# Fitting a minibinder to the aromatic face of a DUF1579 protein

The surface this binder covers is a stretch of strands and adjoining loops, rich in aromatic side chains and bordered by arginines. It belongs to a DUF1579 domain-containing protein from a Planctomycetaceae bacterium.

Target sequence: MKMMRLLILAAFLLTSATGFSNASAEDLSGAWKGTWSNSNNRHTGPLRGRFIALNDSQYRAIFRGRFFGILPFRYAVVLDAAEQEDGSIRLRGSTFVSRLYGTFDYDATVRDGHFESTYTSSRFEGTFSMDRRSTRRK

The binder has 83 residues and three helices.

Starting design: MNEMVEILKEFIKELKEAKKQNDVDNAFPLALAFFDIMDEADEEIKKGGKEAKKIKKLRKELKKEFEEYQEQVRKEYDKDEDE

Folding the sequences together gives this model.
Amino acid sequence: MKMMRLLILAAFLLTSATGFSNASAEDLSGAWKGTWSNSNNRHTGPLRGRFIALNDSQYRAIFRGRFFGILPFRYAVVLDAAEQEDGSIRLRGSTFVSRLYGTFDYDATVRDGHFESTYTSSRFEGTFSMDRRSTRRK
Amino acid sequence: MNEMVEILKEFIKELKEAKKQNDVDNAFPLALAFFDIMDEADEEIKKGGKEAKKIKKLRKELKKEFEEYQEQVRKEYDKDEDE
């Protein structure tokens, strides 16, 4: 009983390791859709995104969304990308906003077709959260 | 308060410059800043101090400048082709 359980566990671990080798890199291409949020005023809204590779380690992220369902915004930022040991991609960047409000900092992870970012500044914080859309789009 | 007057003047200047440069790629954080400043101006106007009339005038100007900036953002938003 114990030896059979050990052999099964070892085989399972080996199989799991070989299975994970197929998910070595995340795919940032295509259209992304989700929501933005702001913790300070509790506002949220729709968000869409796209990532354009600039080089081996940087992407231009282009976000579009709306405040209050009707007020559109566009936002573009260059993000520095680093592949993590677990196969996810970490994306980081910052944007100078104004002398009054300083800089917004972004820290994001892409894993299993999900993009999750925080944005932070001296006065504001919140999230951008998106999933990569399938090839069948609406 | 005199600090709110200076904040309003400075942000109006920044929005005018963003419009002049057609800098629509920073619209998310600029909109957050706009909402924050408008709320703070409203609180100062409610207090009814000696600067309240000046703050009200500058708030109106800021709103106009933001609406004009927002129109440029909307044009670029529409060019992105996807909704």

Every structure here is predicted, and every binding outcome is inferred from those structures, with nothing measured. Each step makes changes to the working design, the best binder so far, and is judged against it.

## 1. F28->G and A33->I

What happens when helix 2 loses a ring through F28->G and gains a branched side chain through A33->I? Predicted binding is about the same, and neither change is kept.

The binder's F28 nestles among the target's W36, F67, F73, Y75, Y119 and F128. Glycine gives all that up, making only a backbone hydrogen bond to the target's R74. Isoleucine, like alanine, rests on the target's Y101. A gain there might offset the missing ring, but the pair cannot be separated.

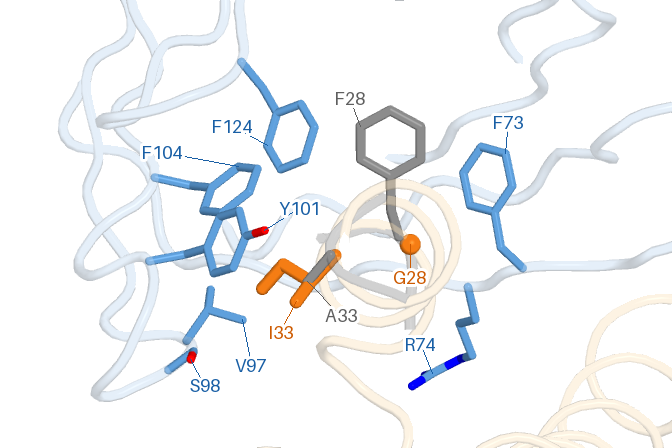
F28->G and A33->I near the target's F73, R74 and Y101, with old side chains gray, new ones orange and target residues blue. Each close-up shows one of several predicted models, with close polar atoms joined by dashes; the discussion ignores those that don't recur across predictions.

## 2. F11->K and A31->P

How does the binder respond to F11->K in helix 1 and A31->P in helix 2? The pair is expected to hurt badly and is dropped.

The original side chains touch the target's L100 and F67, respectively, but the variant cannot be placed reliably, so its contacts are unknown. Lysine puts charge at a greasy spot and proline interrupts helical hydrogen bonding; either could be responsible.

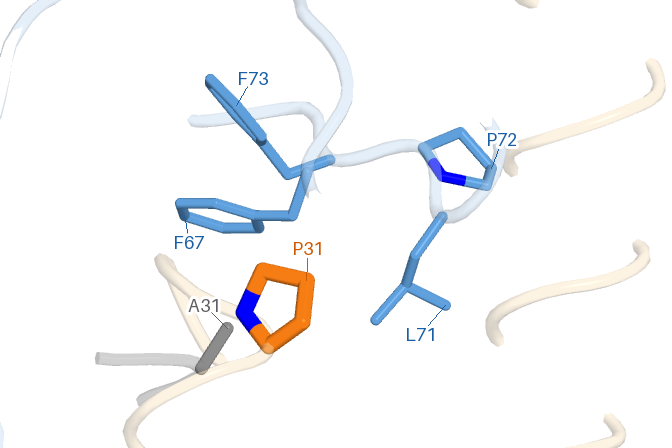
A31->P beside the target's F67, L71 and F73.

## 3. I12->T and V24->T

What do two threonines bring, I12->T in helix 1 and V24->T in the following loop? They are predicted to stabilize the complex, and both enter the working design.

Valine only grazes the target's R74, whereas threonine, similar in shape but carrying a hydroxyl, hydrogen-bonds to it. The binder's F28 backbone and E76 also engage that arginine. Position 12 makes no lasting contact either way, so position 24 is the likelier contributor.

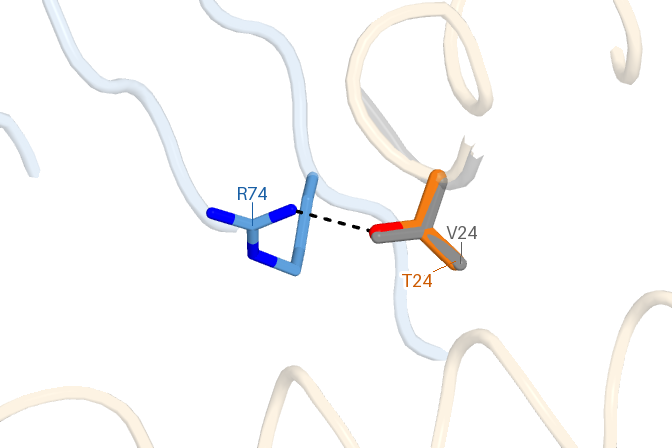
V24->T beside the target's R74.

## 4. N26->H and E76->Q

Does it matter if the loop takes N26->H and helix 3 takes E76->Q? Predicted binding hardly moves, so the working design stands.

Histidine settles against the target's T95, which asparagine only skims. Glutamine lies along the target's R74 as glutamate does, suggesting that the charge at binder position 76 matters little.

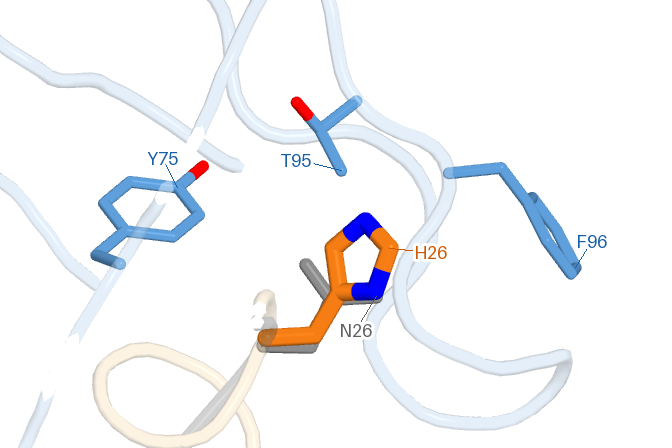
N26->H near the target's Y75, T95 and F96.

## 5. A27->V and A33->R

What if two alanines in helix 2 grow, through A27->V and A33->R? This variant is predicted to bind far more weakly and is discarded.

Valine preserves alanine's contacts with the target's F73 and R74. Arginine reaches beyond the target's Y101 to F124 and the L100 backbone, but brings its positive charge close to the target's R123. Helix 1 also loses some hold on the target's S98, R99 and L100. Repulsion is a plausible cause, though valine may crowd its site too.

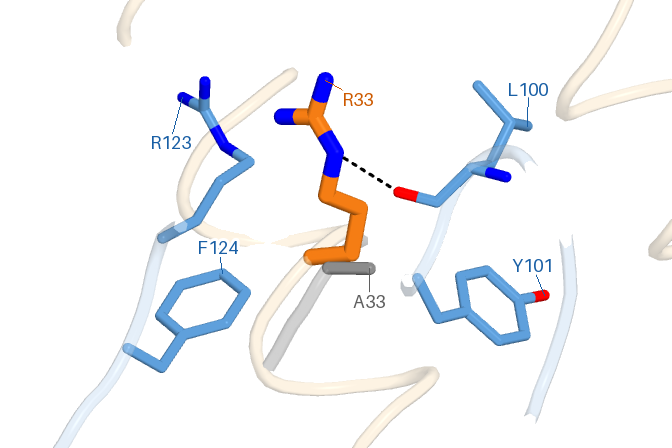
A33->R among the target's L100, Y101, R123 and F124.

## 6. Q70->W and E81->Q

Where do Q70->W in helix 3 and E81->Q in the tail lead? They are predicted to destabilize the complex, and neither stays.

Tryptophan retains glutamine's contact with the target's L71 and hydrogen bond to the P72 backbone, while spreading onto F67 and F73. However, binder residues 27 and 28 lose their backbone bonds to the target's R74, perhaps because the ring wedges helix 2 away. Position 81 gives up only faint contacts.

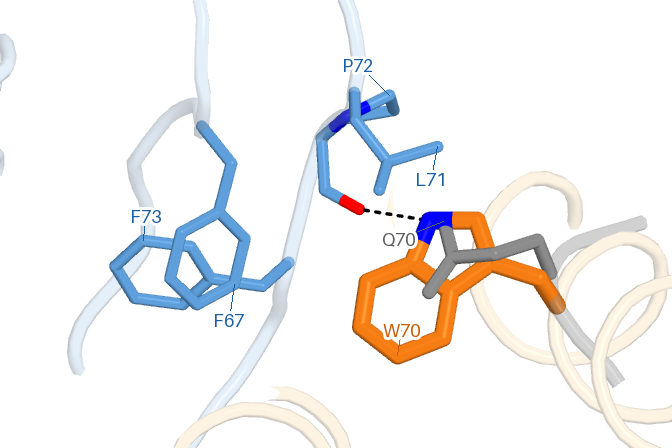
Q70->W against the target's F67, L71, P72 and F73.

## 7. P29->Y and V73->W

How do P29->Y in helix 2 and V73->W in helix 3 fare? These changes are expected to hurt and are set aside.

Tyrosine adds the target's Y119 to proline's partners, Y75, V97 and F104. Tryptophan covers the target's P72 as well as F73. Yet the binder's F28 loses the target's Y75, and its L32 loses F104, so the larger rings may be displacing their neighbors.

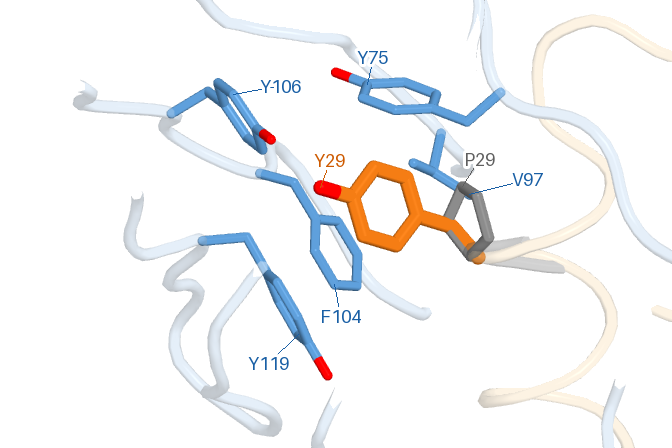
P29->Y near the target's Y75, V97, F104 and Y119.

## 8. L32->F and D80->S

What follows from L32->F in helix 2 and D80->S in the tail? The complex is predicted to be strongly destabilized, and the pair is rejected.

Phenylalanine trades leucine's contact with the target's F104 for W36 and N38. Serine hydrogen-bonds to the target's R64 and R74 but cannot replace aspartate's salt bridge to R74. Altered core packing, lost charge pairing or both could explain the drop.

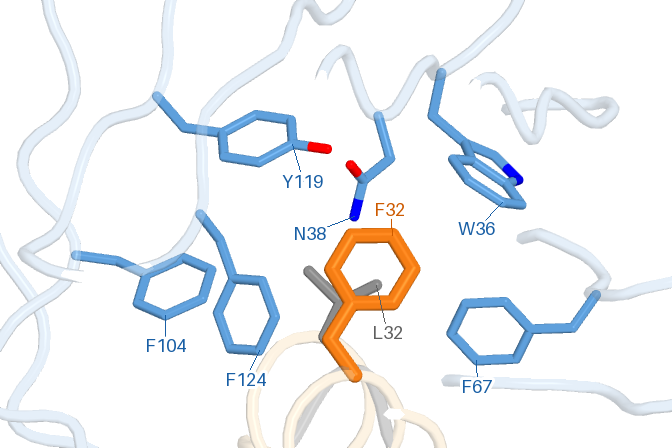
L32->F among the target's W36, N38, F67, F104 and Y119.

## 9. M1->E and A33->I

What does A33->I do in the company of M1->E, at the N terminus? The binder is predicted to bind more tightly, and both changes carry forward.

Position 1 has no persistent target contact before or after. Isoleucine offers the target's Y101 more hydrophobic surface than alanine, a reasonable source of the gain, although the binder's L32 slips off the target's F104. An indirect contribution from glutamate remains possible.

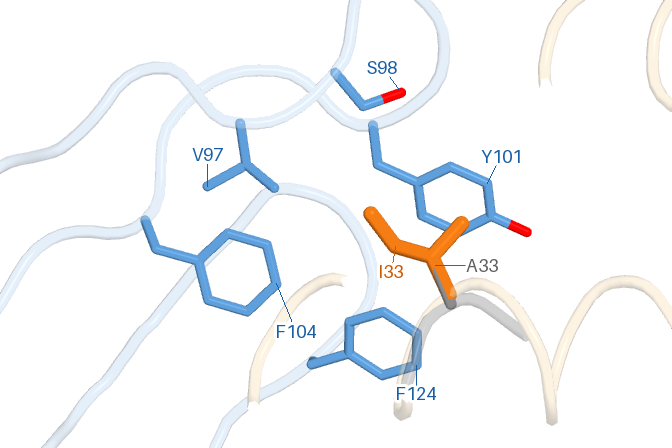
A33->I near the target's V97, Y101 and F104.

## 10. A27->G and A31->G

What comes of removing two methyl groups from helix 2, with A27->G and A31->G? The pair is expected to help and joins the working design.

Position 27 loses the target's F73 but keeps its backbone bond to R74, while position 31 now only brushes the target's F67. The binder's Y77 gains contact with the target's R74 as F28 loses its backbone bond there. These contacts do not explain the improvement. Glycine usually costs helix stability, but here it may allow a closer fit.

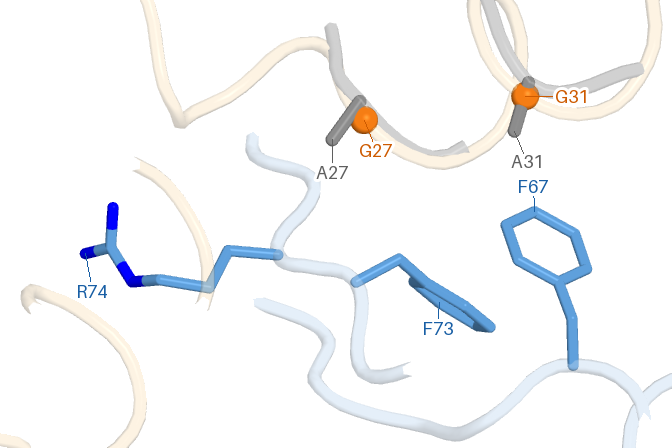
A27->G and A31->G facing the target's F67, F73 and R74.

## 11. D25->H and I33->A

What is the effect of D25->H in the loop, together with the reversal I33->A? Weaker binding is predicted, so D25 and I33 remain.

Aspartate forms salt bridges with the target's R60 and R74. Histidine keeps the backbone bond to the target's A76 and hydrogen-bonds to R74, but lacks the negative charge. Alanine still touches the target's Y101, with less surface. Both changes plausibly contribute.

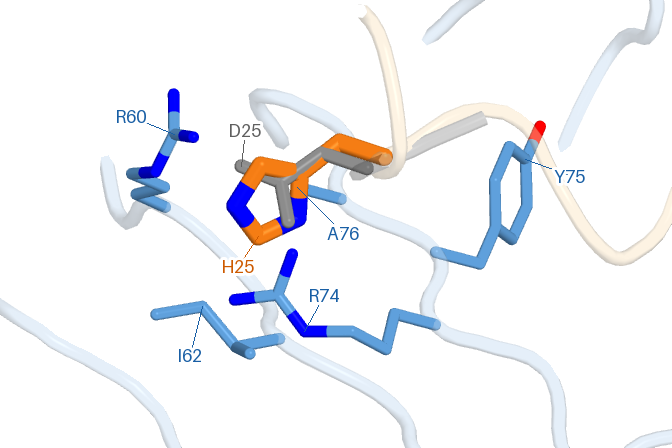
D25->H near the target's R60, R74 and A76.

## 12. F28->N and D80->L

Suppose helix 2 takes F28->N and the tail takes D80->L: what then? The changes are expected to hurt severely and are not retained.

Asparagine reaches only F73 and Y75 of the target's aromatic cluster. Leucine still touches the target's R64 but forfeits the salt bridges to R64 and R74. Since the F28->G variant held level, the missing ring alone is an uncertain explanation. Burying a polar amide may be costly, and step 8 also points toward D80.

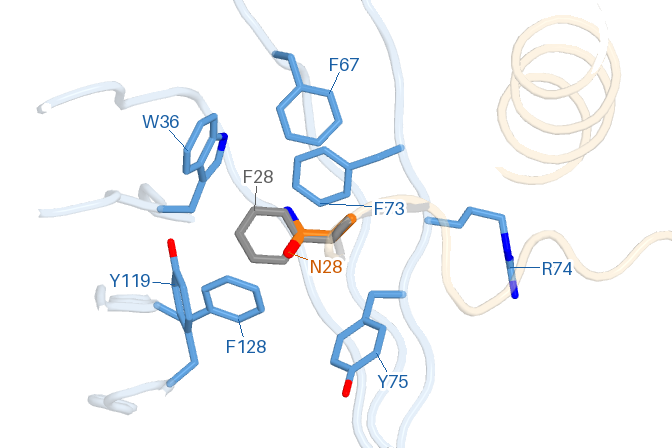
F28->N among the target's W36, F67, F73 and Y75.

## 13. F28->W and V73->S

Which way do F28->W in helix 2 and V73->S in helix 3 move the design? They are predicted to destabilize the complex and are left behind.

Tryptophan keeps all of phenylalanine's partners and adds the target's F104. Serine abandons valine's hydrophobic contact with the target's F73, and the binder's T24, E76 and Y77 all lose hold of the target's R74. Those losses may outweigh the extra aromatic contact.

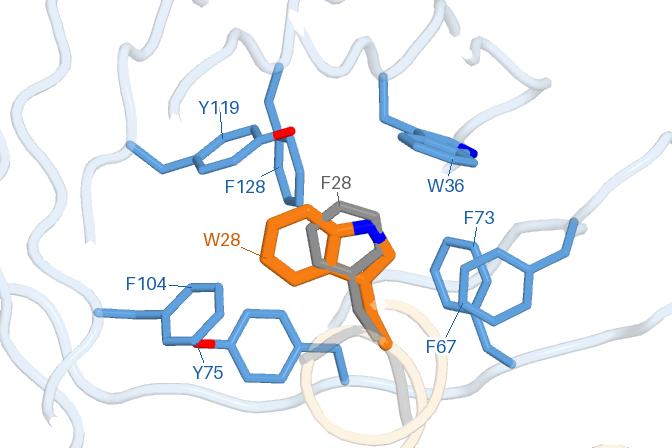
F28->W among the target's W36, F67, Y75, F104 and F128.

## 14. E14->A and P29->K

What should we expect from E14->A in helix 1 and P29->K in helix 2? This design is predicted to bind more weakly, and neither change is adopted.

Alanine erases glutamate's hydrogen bonds to the target's S98 and the R99 backbone. Lysine retains proline's partners and hydrogen-bonds to the target's T95, but the binder's L30 and L32 lose the target's V97 and F67, respectively. As with tyrosine, a longer side chain at position 29 may disturb nearby packing.

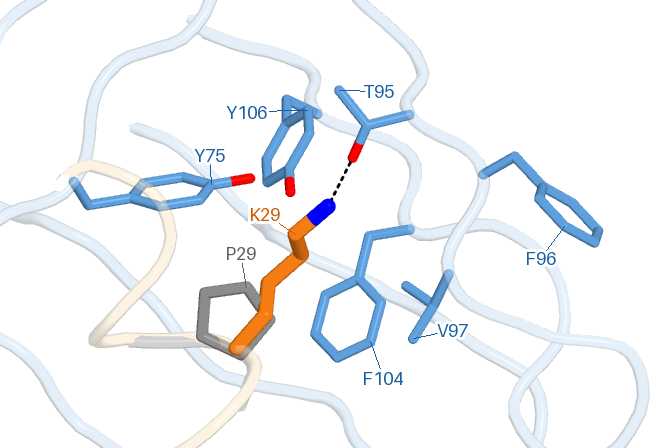
P29->K near the target's Y75, T95, V97 and F104.

## 15. E14->A and R74->W

And if E14->A is paired with R74->W in the binder's helix 3? This combination is expected to hurt, leaving the working design unchanged.

Tryptophan leans on the target's P72 just as arginine does, with no new partner. E14's hydrogen bonds vanish again, as does the bond from the binder's D36 to the target's Y101. Two setbacks sharing E14->A suggest that this glutamate matters, though neither isolates it.

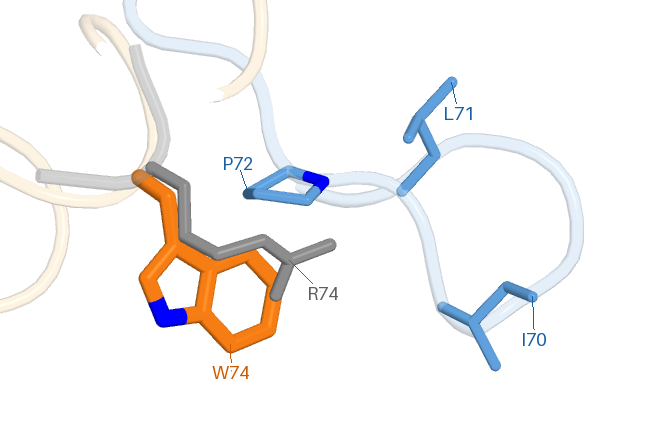
The binder's R74->W beside the target's I70, L71 and P72.

## 16. T24->E and E40->W

How does the complex take T24->E in the loop and E40->W in helix 2? It is predicted to be destabilized, so both changes are dropped.

Despite its complementary charge, glutamate at position 24 scarcely reaches the target's R74, and threonine's hydrogen bond is lost. Tryptophan exchanges a salt bridge to the target's R123 for glancing contact. Pairing with an arginine evidently needs suitable geometry as well as suitable chemistry.

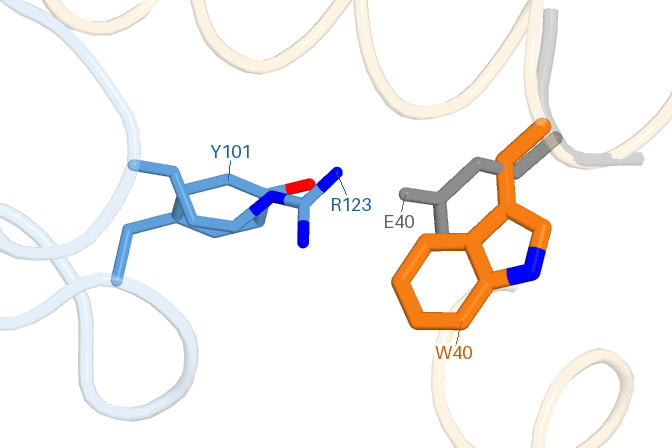
E40->W near the target's Y101 and R123.

## 17. E10->Q and D82->N

What happens when two acids become amides, E10->Q in helix 1 and D82->N in the tail? No appreciable difference in binding is predicted, and the working design stays as it is.

Glutamine rests on the target's L100 as glutamate does, and position 82 has no stable partner in either form. Neither acid is in a salt bridge with the target, which may be why neutralizing them costs little.

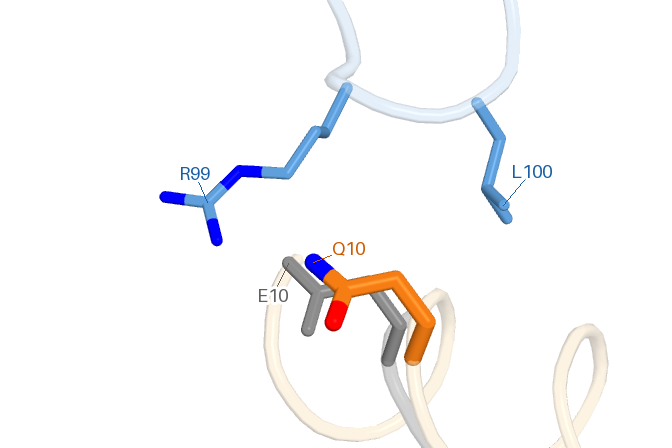
E10->Q near the target's R99 and L100.

## What this target wants

The best design overall emerges from step 10 and is predicted to bind far more tightly than the start, with a confidently modelled interface. It carries M1->E, I12->T, V24->T, A27->G, A31->G and A33->I.

Final sequence: ENEMVEILKEFTKELKEAKKQNDTDNGFPLGLIFFDIMDEADEEIKKGGKEAKKIKKLRKELKKEFEEYQEQVRKEYDKDEDE

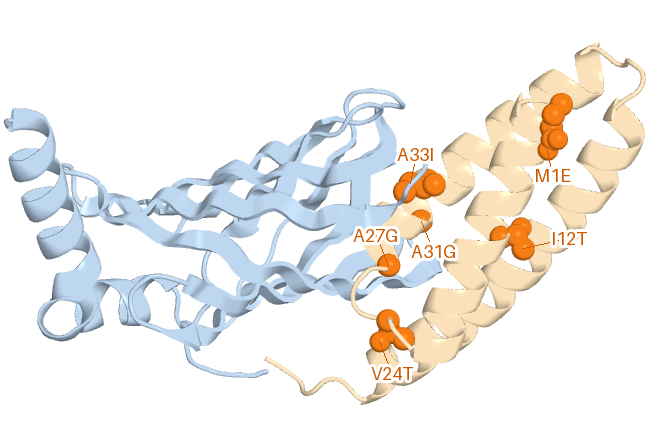
The final complex, with the target pale blue, the binder pale orange and side chains that differ from the start as orange spheres.

Because the changes come in pairs, single-position preferences remain inferences. The predictions favor a closely fitted hydrophobic helix 2, with F28, P29, L32 and F35 on the target's aromatic face, I33 against the target's Y101, and glycines at binder positions 27 and 31. On helix 3, they favor keeping the modest side chains of Q70 and V73.

Around that core, they favor well-placed polar groups. The binder's T24, D25 and D80 converge on the target's R74, with the acids also reaching R60 and R64. The binder's D36 and E40 pair with the target's R123, and its E14 bonds to the target's S98 and R99.

They argue against removing those acids, placing positive charge near the target's R123, putting proline at binder position 31, or forcing larger rings into the core, where new contacts repeatedly come at the expense of existing ones.